The target was the HPt domain-containing protein from Tessaracoccus.

Target sequence: MRASFSGGETADIDQFVAERRERVATTAISELRAAEAAELPALLHRLAGKLDSFGLPMAGEAVRELLGDLPGEASELSRRAHRIAALLSSEVAS

Starting minibinder sequence: SISLEEIAKAVERIIEKVEEFLKSVIEAHEEEDEDEVGEEDEERYERYVYFLRLAIFVLKTLLRRIKRGEADEEFVRDMMELVTLILKKAAKVA

A model of the two together, with the target as the first chain:
Amino acid sequence: MRASFSGGETADIDQFVAERRERVATTAISELRAAEAAELPALLHRLAGKLDSFGLPMAGEAVRELLGDLPGEASELSRRAHRIAALLSSEVAS
Amino acid sequence: SISLEEIAKAVERIIEKVEEFLKSVIEAHEEEDEDEVGEEDEERYERYVYFLRLAIFVLKTLLRRIKRGEADEEFVRDMMELVTLILKKAAKVA
């Protein structure tokens, strides 16, 4: 039988992750929408770790997929980055 | 100003220290008489080990991201704050 005193021991950790999840998502959406194609390789590399680490794995996988497809046409890369931002908006709301 | 390479080396050293400490905790527990260890003491041990392993996991994740160029200073700060929170939880259980 687990002691009730140890119940909720991860709550502080969960709250920390939830708060960072929201901040990471909001910042990433803005960055993805504003980024020019030349900025994307560096941005996507930076985001891959953050998204996975703070509970946004669907967006994280989409970022890694786009990274694996670089280089590419600037307009197509920008459209895919905007699609990731939309995915991220949906994922963070869930 | 500390470079990400210097941070990676520091993180490696921290991982080594926490892993050595975890090993000593496990070895000390294995030297105890299982018949005399109460259920509450066993649960406390399991949670202690859980938090130490979680801290090591977060540190290794951070190290991997730094080495892959997928980390910036904000990410490092957030991940180290998380490690600190986890280790504080472990200390409260002990």

All structures here were predicted, and every effect on binding was a judgement computed from the modelled interface, not a measurement.

The first design put tryptophan in place of the binder's Arg65, a second-helix residue that lay against the target's Gly49 and formed a salt bridge with Asp52. By the model, the variant was more likely to bind, and it became the working design. Trp65 gave up the salt bridge but covered the target's Ala48, Gly49 and Asp52. Alanine and glycine leave a helix surface exposed, which probably suited a broad, flat ring.

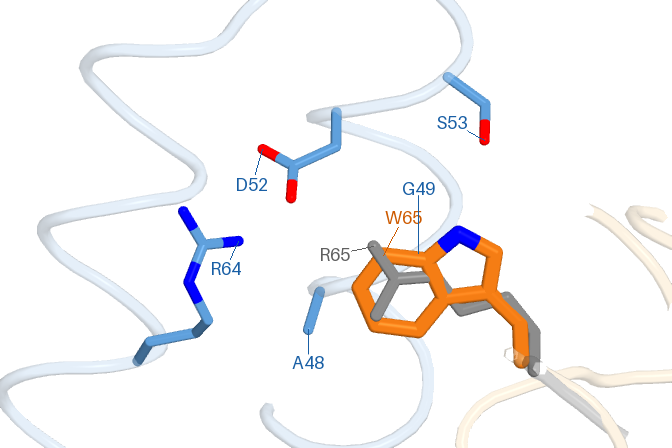
Tryptophan in place of Arg65 near Ala48, Gly49 and Asp52, with the old side chain gray, the new one orange and target residues blue. Each close-up shows one of several predicted models, with close polar atoms joined by dashes; the description keeps to bonds found in a majority of the models.

The next design combined serine in place of Glu70, a loop residue hydrogen-bonded to the target's His45, with tyrosine in place of Phe75, which rested on the target's Gly49, Lys50, Ser53 and Phe54 from the third helix. The predicted likelihood of binding rose, and both substitutions were kept. Tyr75 preserved the ring's packing and added a hydrogen bond to Ser53, while Ser70 only grazed His45 and Arg46, and Trp65 lost touch with Asp52. The new hydroxyl on the ring was a plausible cause, though neither substitution was tested alone.

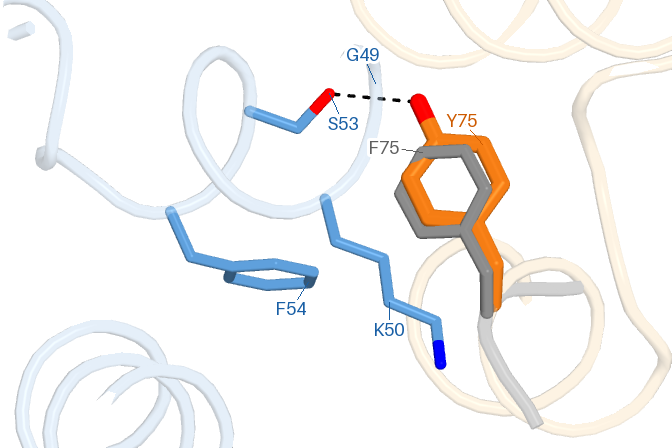
Tyrosine in place of Phe75, with the target's Gly49, Lys50, Ser53 and Phe54.

Lysine in place of Asp72 was then paired with methionine in place of Leu85. The loop aspartate had formed salt bridges with the target's Arg46 and Lys50, and the third-helix leucine had packed against its Asp12, Ile13 and Phe16. The model judged this design far less likely to bind. Met85 kept the leucine's partners, but Lys72 lost the salt bridges, and the binder's Glu74 also parted from Lys50. Bringing a positive charge to a basic patch seemed the likelier fault.

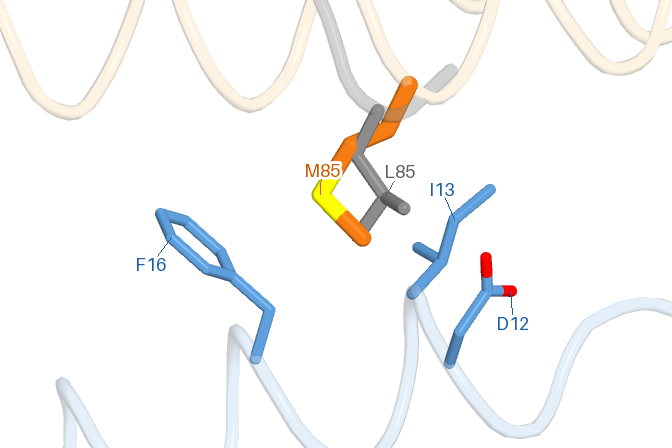
Methionine in place of Leu85, with the target's Asp12, Ile13 and Phe16.

Another design carried tyrosine in place of Trp65, then lying on the target's Ala48 and Gly49, and alanine in place of Leu85, beside its Asp12, Ile13 and Phe16. Binding became much less likely in the prediction. Tyr65 reached only Gly49, and Ala85 made no lasting contact. Each substitution shrank a nonpolar surface, so either or both could have been responsible.

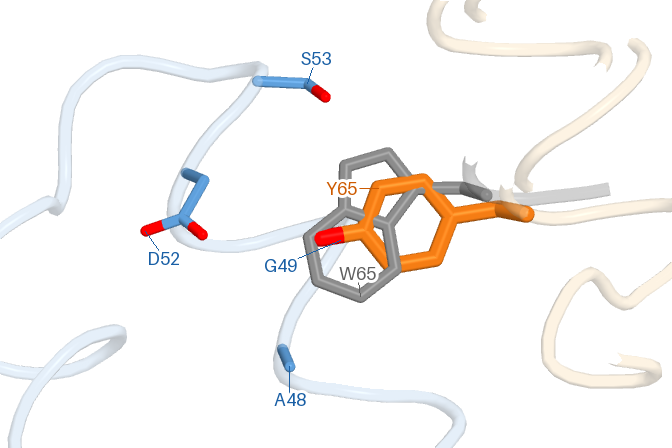
Tyrosine in place of Trp65, with the target's Ala48, Gly49, Asp52 and Ser53.

Histidine in place of Phe57, which touched the target's Met1 from the second helix, came together with asparagine in place of Asp78, a third-helix residue salt-bridged to the target's Arg20 and Arg23. The computed chance of binding fell sharply. His57 had no stable partner, and Asn78 retained contact with Phe54 but offered the arginines only a hydrogen bond to Arg20. A neutral amide cannot balance their charge, which may have explained the fall, although the lost phenylalanine could have contributed.

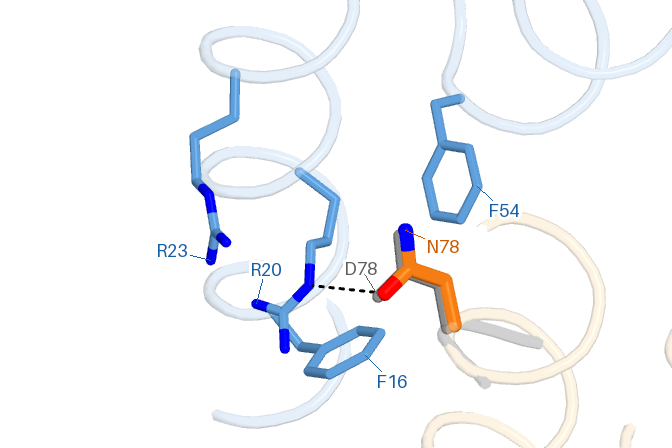
Asparagine in place of Asp78, with the target's Phe16, Arg20, Arg23 and Phe54.

Next came tyrosine in place of Phe51 and alanine in place of Lys89. The phenylalanine, on the second helix, had packed on the target's Glu9, Thr10 and Ile13; the lysine, on the third, had bonded to the Glu9 backbone and paired with Asp12. By the model, binding was about as likely as before, and the working design stood. Tyr51 left Ile13 but hydrogen-bonded to Glu9, which Ala89 and the binder's Lys92 also touched. These gains may have offset the lost lysine interactions.

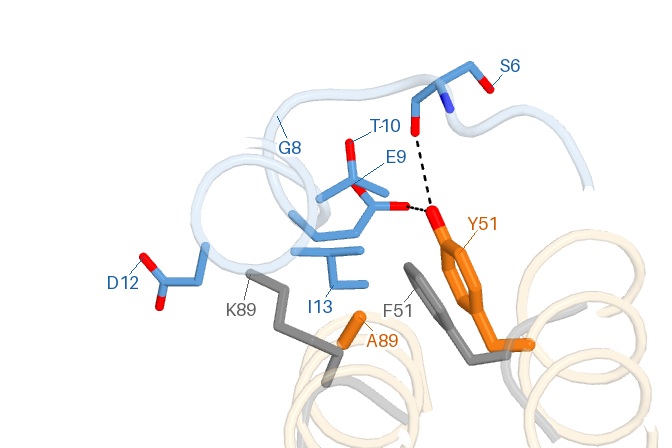
Tyrosine in place of Phe51 and alanine in place of Lys89, near the target's Glu9, Thr10, Asp12 and Ile13.

Arginine in place of Leu54 altered a second-helix residue that rested on the target's Met1. The prediction hardly moved, and leucine stayed. Arg54 merely brushed the target's Thr10, Ile13 and Asp14, suggesting a peripheral position.

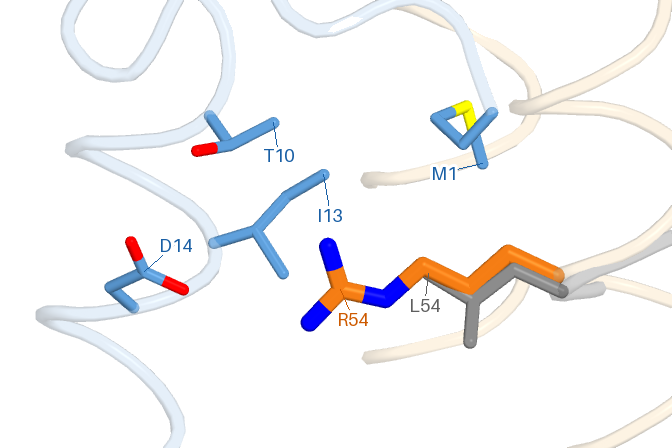
Arginine in place of Leu54, with the target's Met1, Thr10, Ile13 and Asp14.

Leucine in place of Tyr50, on the same helix, removed a ring that lay against the target's Phe5. The model rated binding about equally likely, and the substitution was not adopted. Leu50 packed on Ala3 and Phe5, so this loop of the target apparently accepted aliphatic and aromatic partners alike.

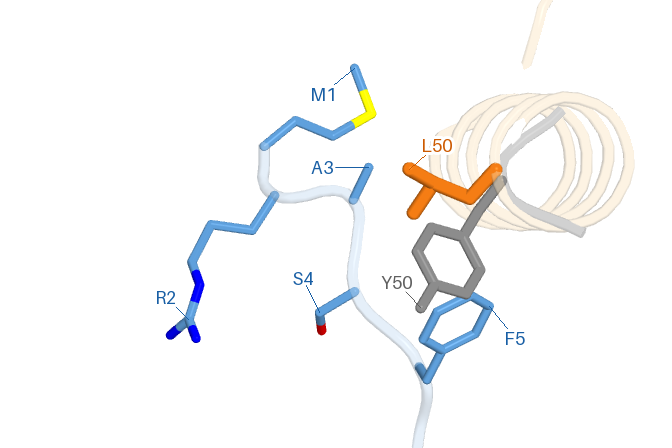
Leucine in place of Tyr50, near the target's Ala3 and Phe5.

Leucine in place of Arg47 was tried with arginine in place of Phe51. The second-helix Arg47 had touched the target's Phe5 and formed a salt bridge with Glu9, while Phe51 had covered Glu9, Thr10 and Ile13. This design was less likely to bind, by the model. Leu47 still packed on Phe5 and Glu9, and Arg51 took over the salt bridge but left Thr10 and Ile13. The relocated charge perhaps failed to repay the loss of the ring's packing.

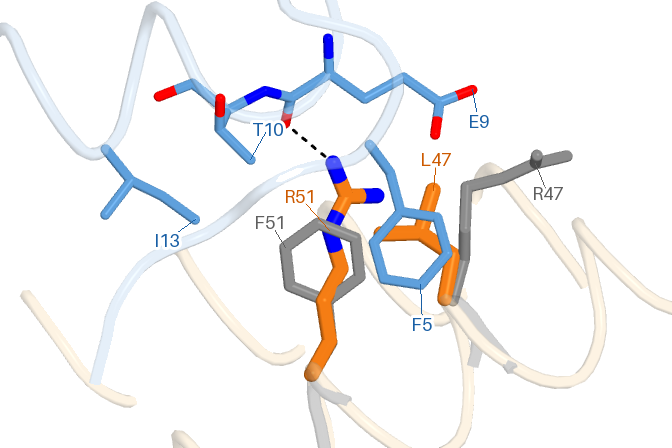
Leucine in place of Arg47 and arginine in place of Phe51, with the target's Phe5, Glu9, Thr10 and Ile13.

On the third helix, lysine in place of Glu74 accompanied alanine in place of Leu82. The glutamate had paired with the target's Arg23 and Lys50, and the leucine had sat against its Phe16. Predicted binding became far less likely. The model could not place this binder with confidence, so no new contacts could be read. Charge repulsion and lost hydrophobic bulk were both reasonable suspects.

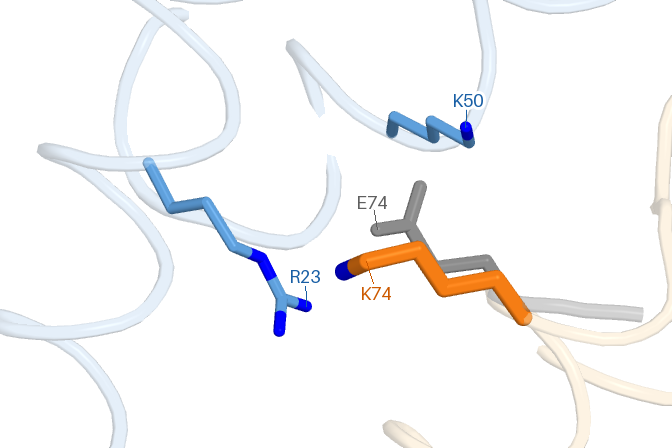
Lysine in place of Glu74, laid onto the earlier design's pose, with the target's Arg23 and Lys50.

Leucine in place of Arg47, the neighbour of the target's Phe5 and Glu9, returned alongside lysine in place of Thr61, a second-helix residue that scarcely reached the target's Ser53. The model found the pair more likely to bind, and both entered the working design. Leu47 packed as before, while Lys61 lay on Ser53 and formed a salt bridge with Asp52. Elsewhere in the binder, Trp65 regained Asp52, Ser70 hydrogen-bonded to His45 and Leu82 reached Val17. Lysine plausibly supplied the charge partner that Asp52 had lost with Arg65, but the leucine's share was not isolated.

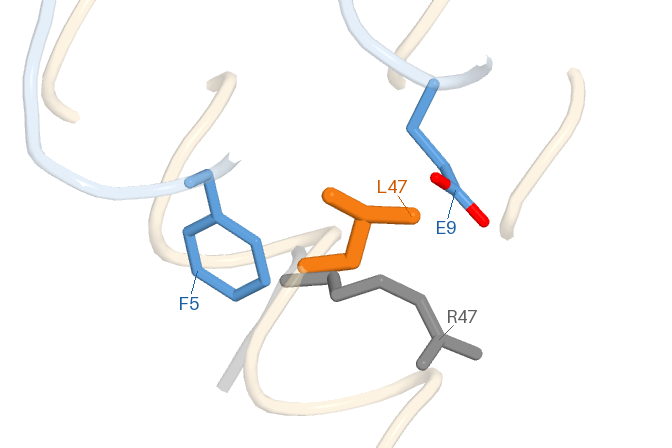
Leucine in place of Arg47, with the target's Phe5 and Glu9.

Aspartate in place of Glu74 shortened a side chain that was salt-bridged to the target's Lys50. The computed outlook was essentially unchanged, and glutamate was retained. Asp74 hardly reached Lys50, which suggested that this salt bridge was dispensable, at least while the position stayed acidic.

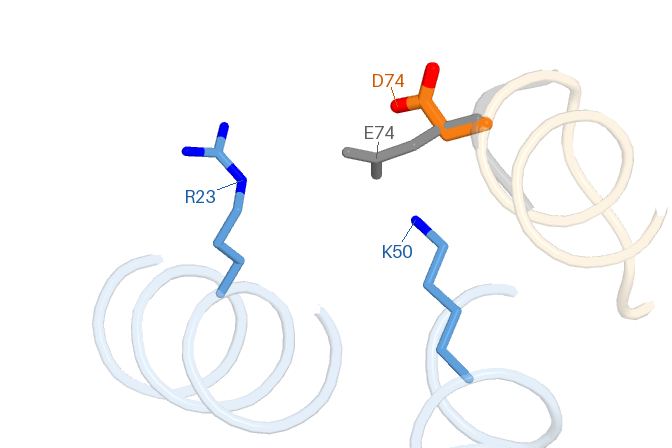
Aspartate in place of Glu74, with the target's Arg23 and Lys50.

Aspartate in place of Glu46, which skimmed the target's Phe5, was combined with lysine in place of Arg68, which had no regular partner. Binding was modelled as neither more nor less likely, and neither was kept. Asp46 settled against Phe5 and Lys68 remained free; both second-helix substitutions conserved charge at the margin of the site.

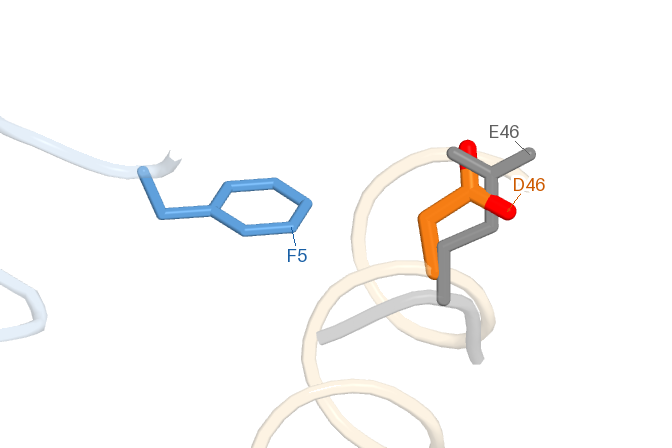
Aspartate in place of Glu46, with the target's Phe5.

Arginine in place of Leu54, by then only grazing the target's Arg2 and Ile13, was revisited with aspartate in place of Glu39, a second-helix residue clear of the target. The predicted chance of binding held level, and the working design remained. Asp39 touched nothing on the target, and Arg54 approached the like-charged Arg2 without evident cost, perhaps because a chain end can move aside.

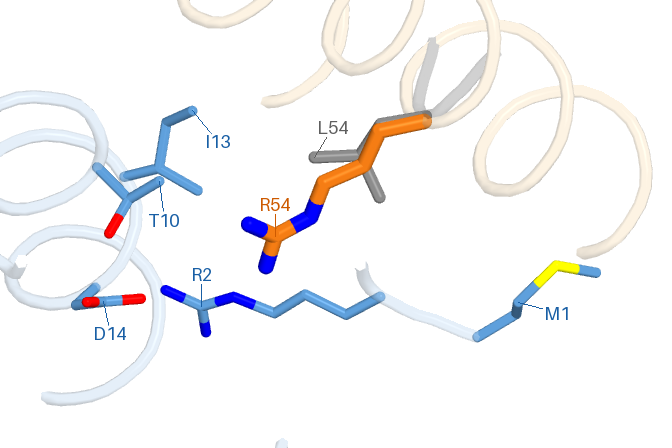
Arginine in place of Leu54, near the target's Arg2, Thr10, Ile13 and Asp14.

Glycine in place of Asp35 and serine in place of Gly38 changed loop residues with no steady hold on the target. The model saw no real difference, and both were set aside. The new residues also stayed out of the interface, though the binder's Tyr50 picked up a contact with the target's Arg2.

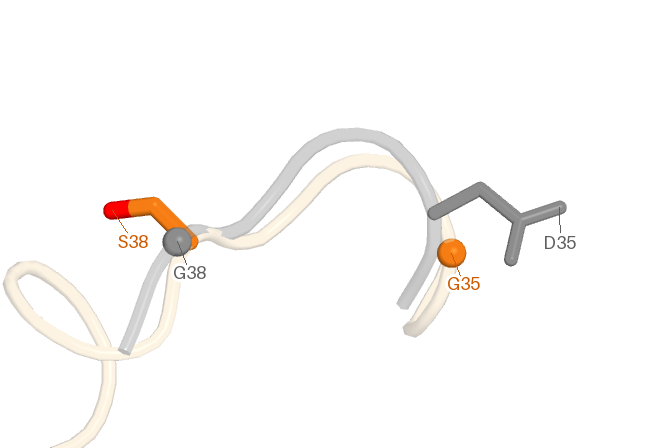
Glycine in place of Asp35 and serine in place of Gly38, with no target residue close enough to draw.

Lysine in place of Glu19 reversed a charge on the first helix, away from the target. Binding remained about as likely by the model, and Glu19 stayed. The lysine found no partner either, so charge probably mattered little there.

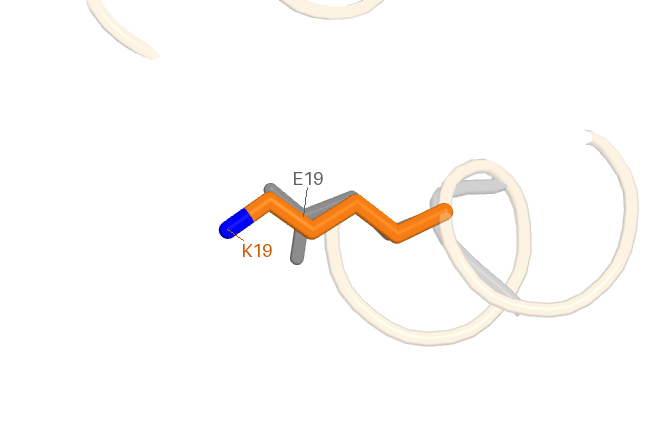
Lysine in place of Glu19, with no target residue close enough to draw.

Tyrosine in place of Glu43, an unengaged second-helix residue, was joined by aspartate in place of Glu81, which lay on the target's Phe16 and paired with Arg20 from the third helix. The prediction was comparable to that for the working design, which was retained. Tyr43 packed on Phe5 and hydrogen-bonded to Glu9, whereas Asp81 kept Phe16 but lost the salt bridge, and the binder's Phe51 left Thr10. Gains and losses may have cancelled.

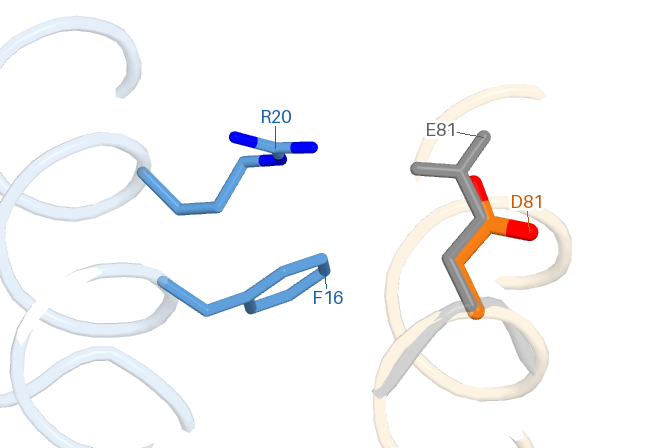
Aspartate in place of Glu81, with the target's Phe16 and Arg20.

Tyrosine in place of Lys61 exchanged the residue that paired with the target's Asp52 and lay on Ser53. By the model, binding was less likely, so lysine was kept. Tyr61 made only glancing contact with Gly49, Asp52 and Ser53, and the contacts that Trp65, Ser70 and Leu82 had gained when lysine arrived disappeared. This single substitution supported the inference that the position needed positive charge as well as reach.

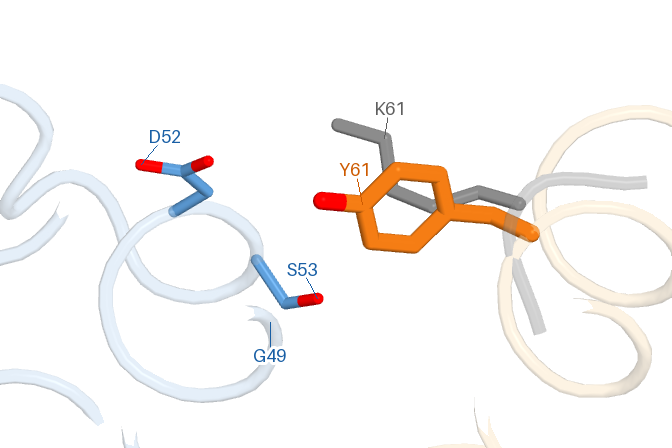
Tyrosine in place of Lys61, with the target's Gly49, Asp52 and Ser53.

Serine in place of Met80 altered a third-helix residue with no consistent target contact. The modelled likelihood of binding stayed much the same, and methionine was left in. Ser80 was similarly unengaged, and the binder's Ser70 lost its hydrogen bond to the target's His45 without apparent penalty.

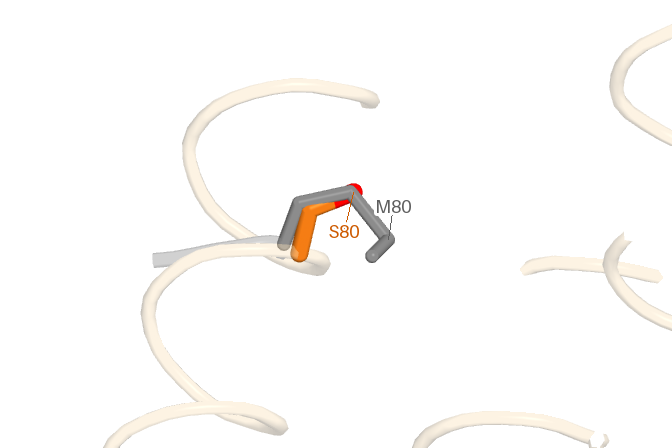
Serine in place of Met80, with no target residue close enough to draw.

The best design overall therefore carried Leu47, Lys61, Trp65, Ser70 and Tyr75. By the model it was far more likely to bind than the starting minibinder, and its interface was predicted with confidence.

Final sequence: SISLEEIAKAVERIIEKVEEFLKSVIEAHEEEDEDEVGEEDEERYELYVYFLRLAIFVLKKLLRWIKRGSADEEYVRDMMELVTLILKKAAKVA

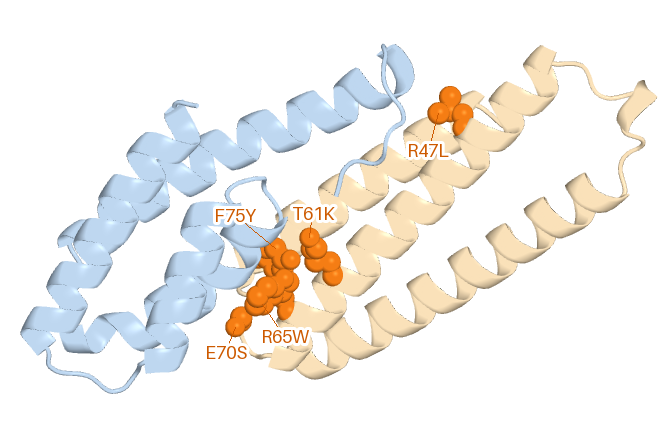
The final complex, with the target pale blue, the binder pale orange and the side chains that differ from the start as orange spheres.

For this target, the predictions favored a binder whose second and third helices combined broad packing with complementary charge. The clearest preferences were for tryptophan at binder position 65, over the target's Ala48 and Gly49, and lysine at 61, beside its Asp52. Evidence from paired substitutions also favored tyrosine at 75 against Ser53 and Phe54, an aromatic ring at 51 near Thr10, and leucines at 82 and 85 on the surface around Ile13 and Phe16. Acidic residues at binder positions 72, 74 and 78 suited the target's Arg20, Arg23, Arg46 and Lys50.

The predictions argued against reversing or neutralizing those acidic residues, trimming the leucines to alanine, or putting arginine at 51 or tyrosine at 61, although only the last of these was tested alone. Substitutions at the rim or away from the target made little predicted difference, and added contacts did not in themselves make a better design.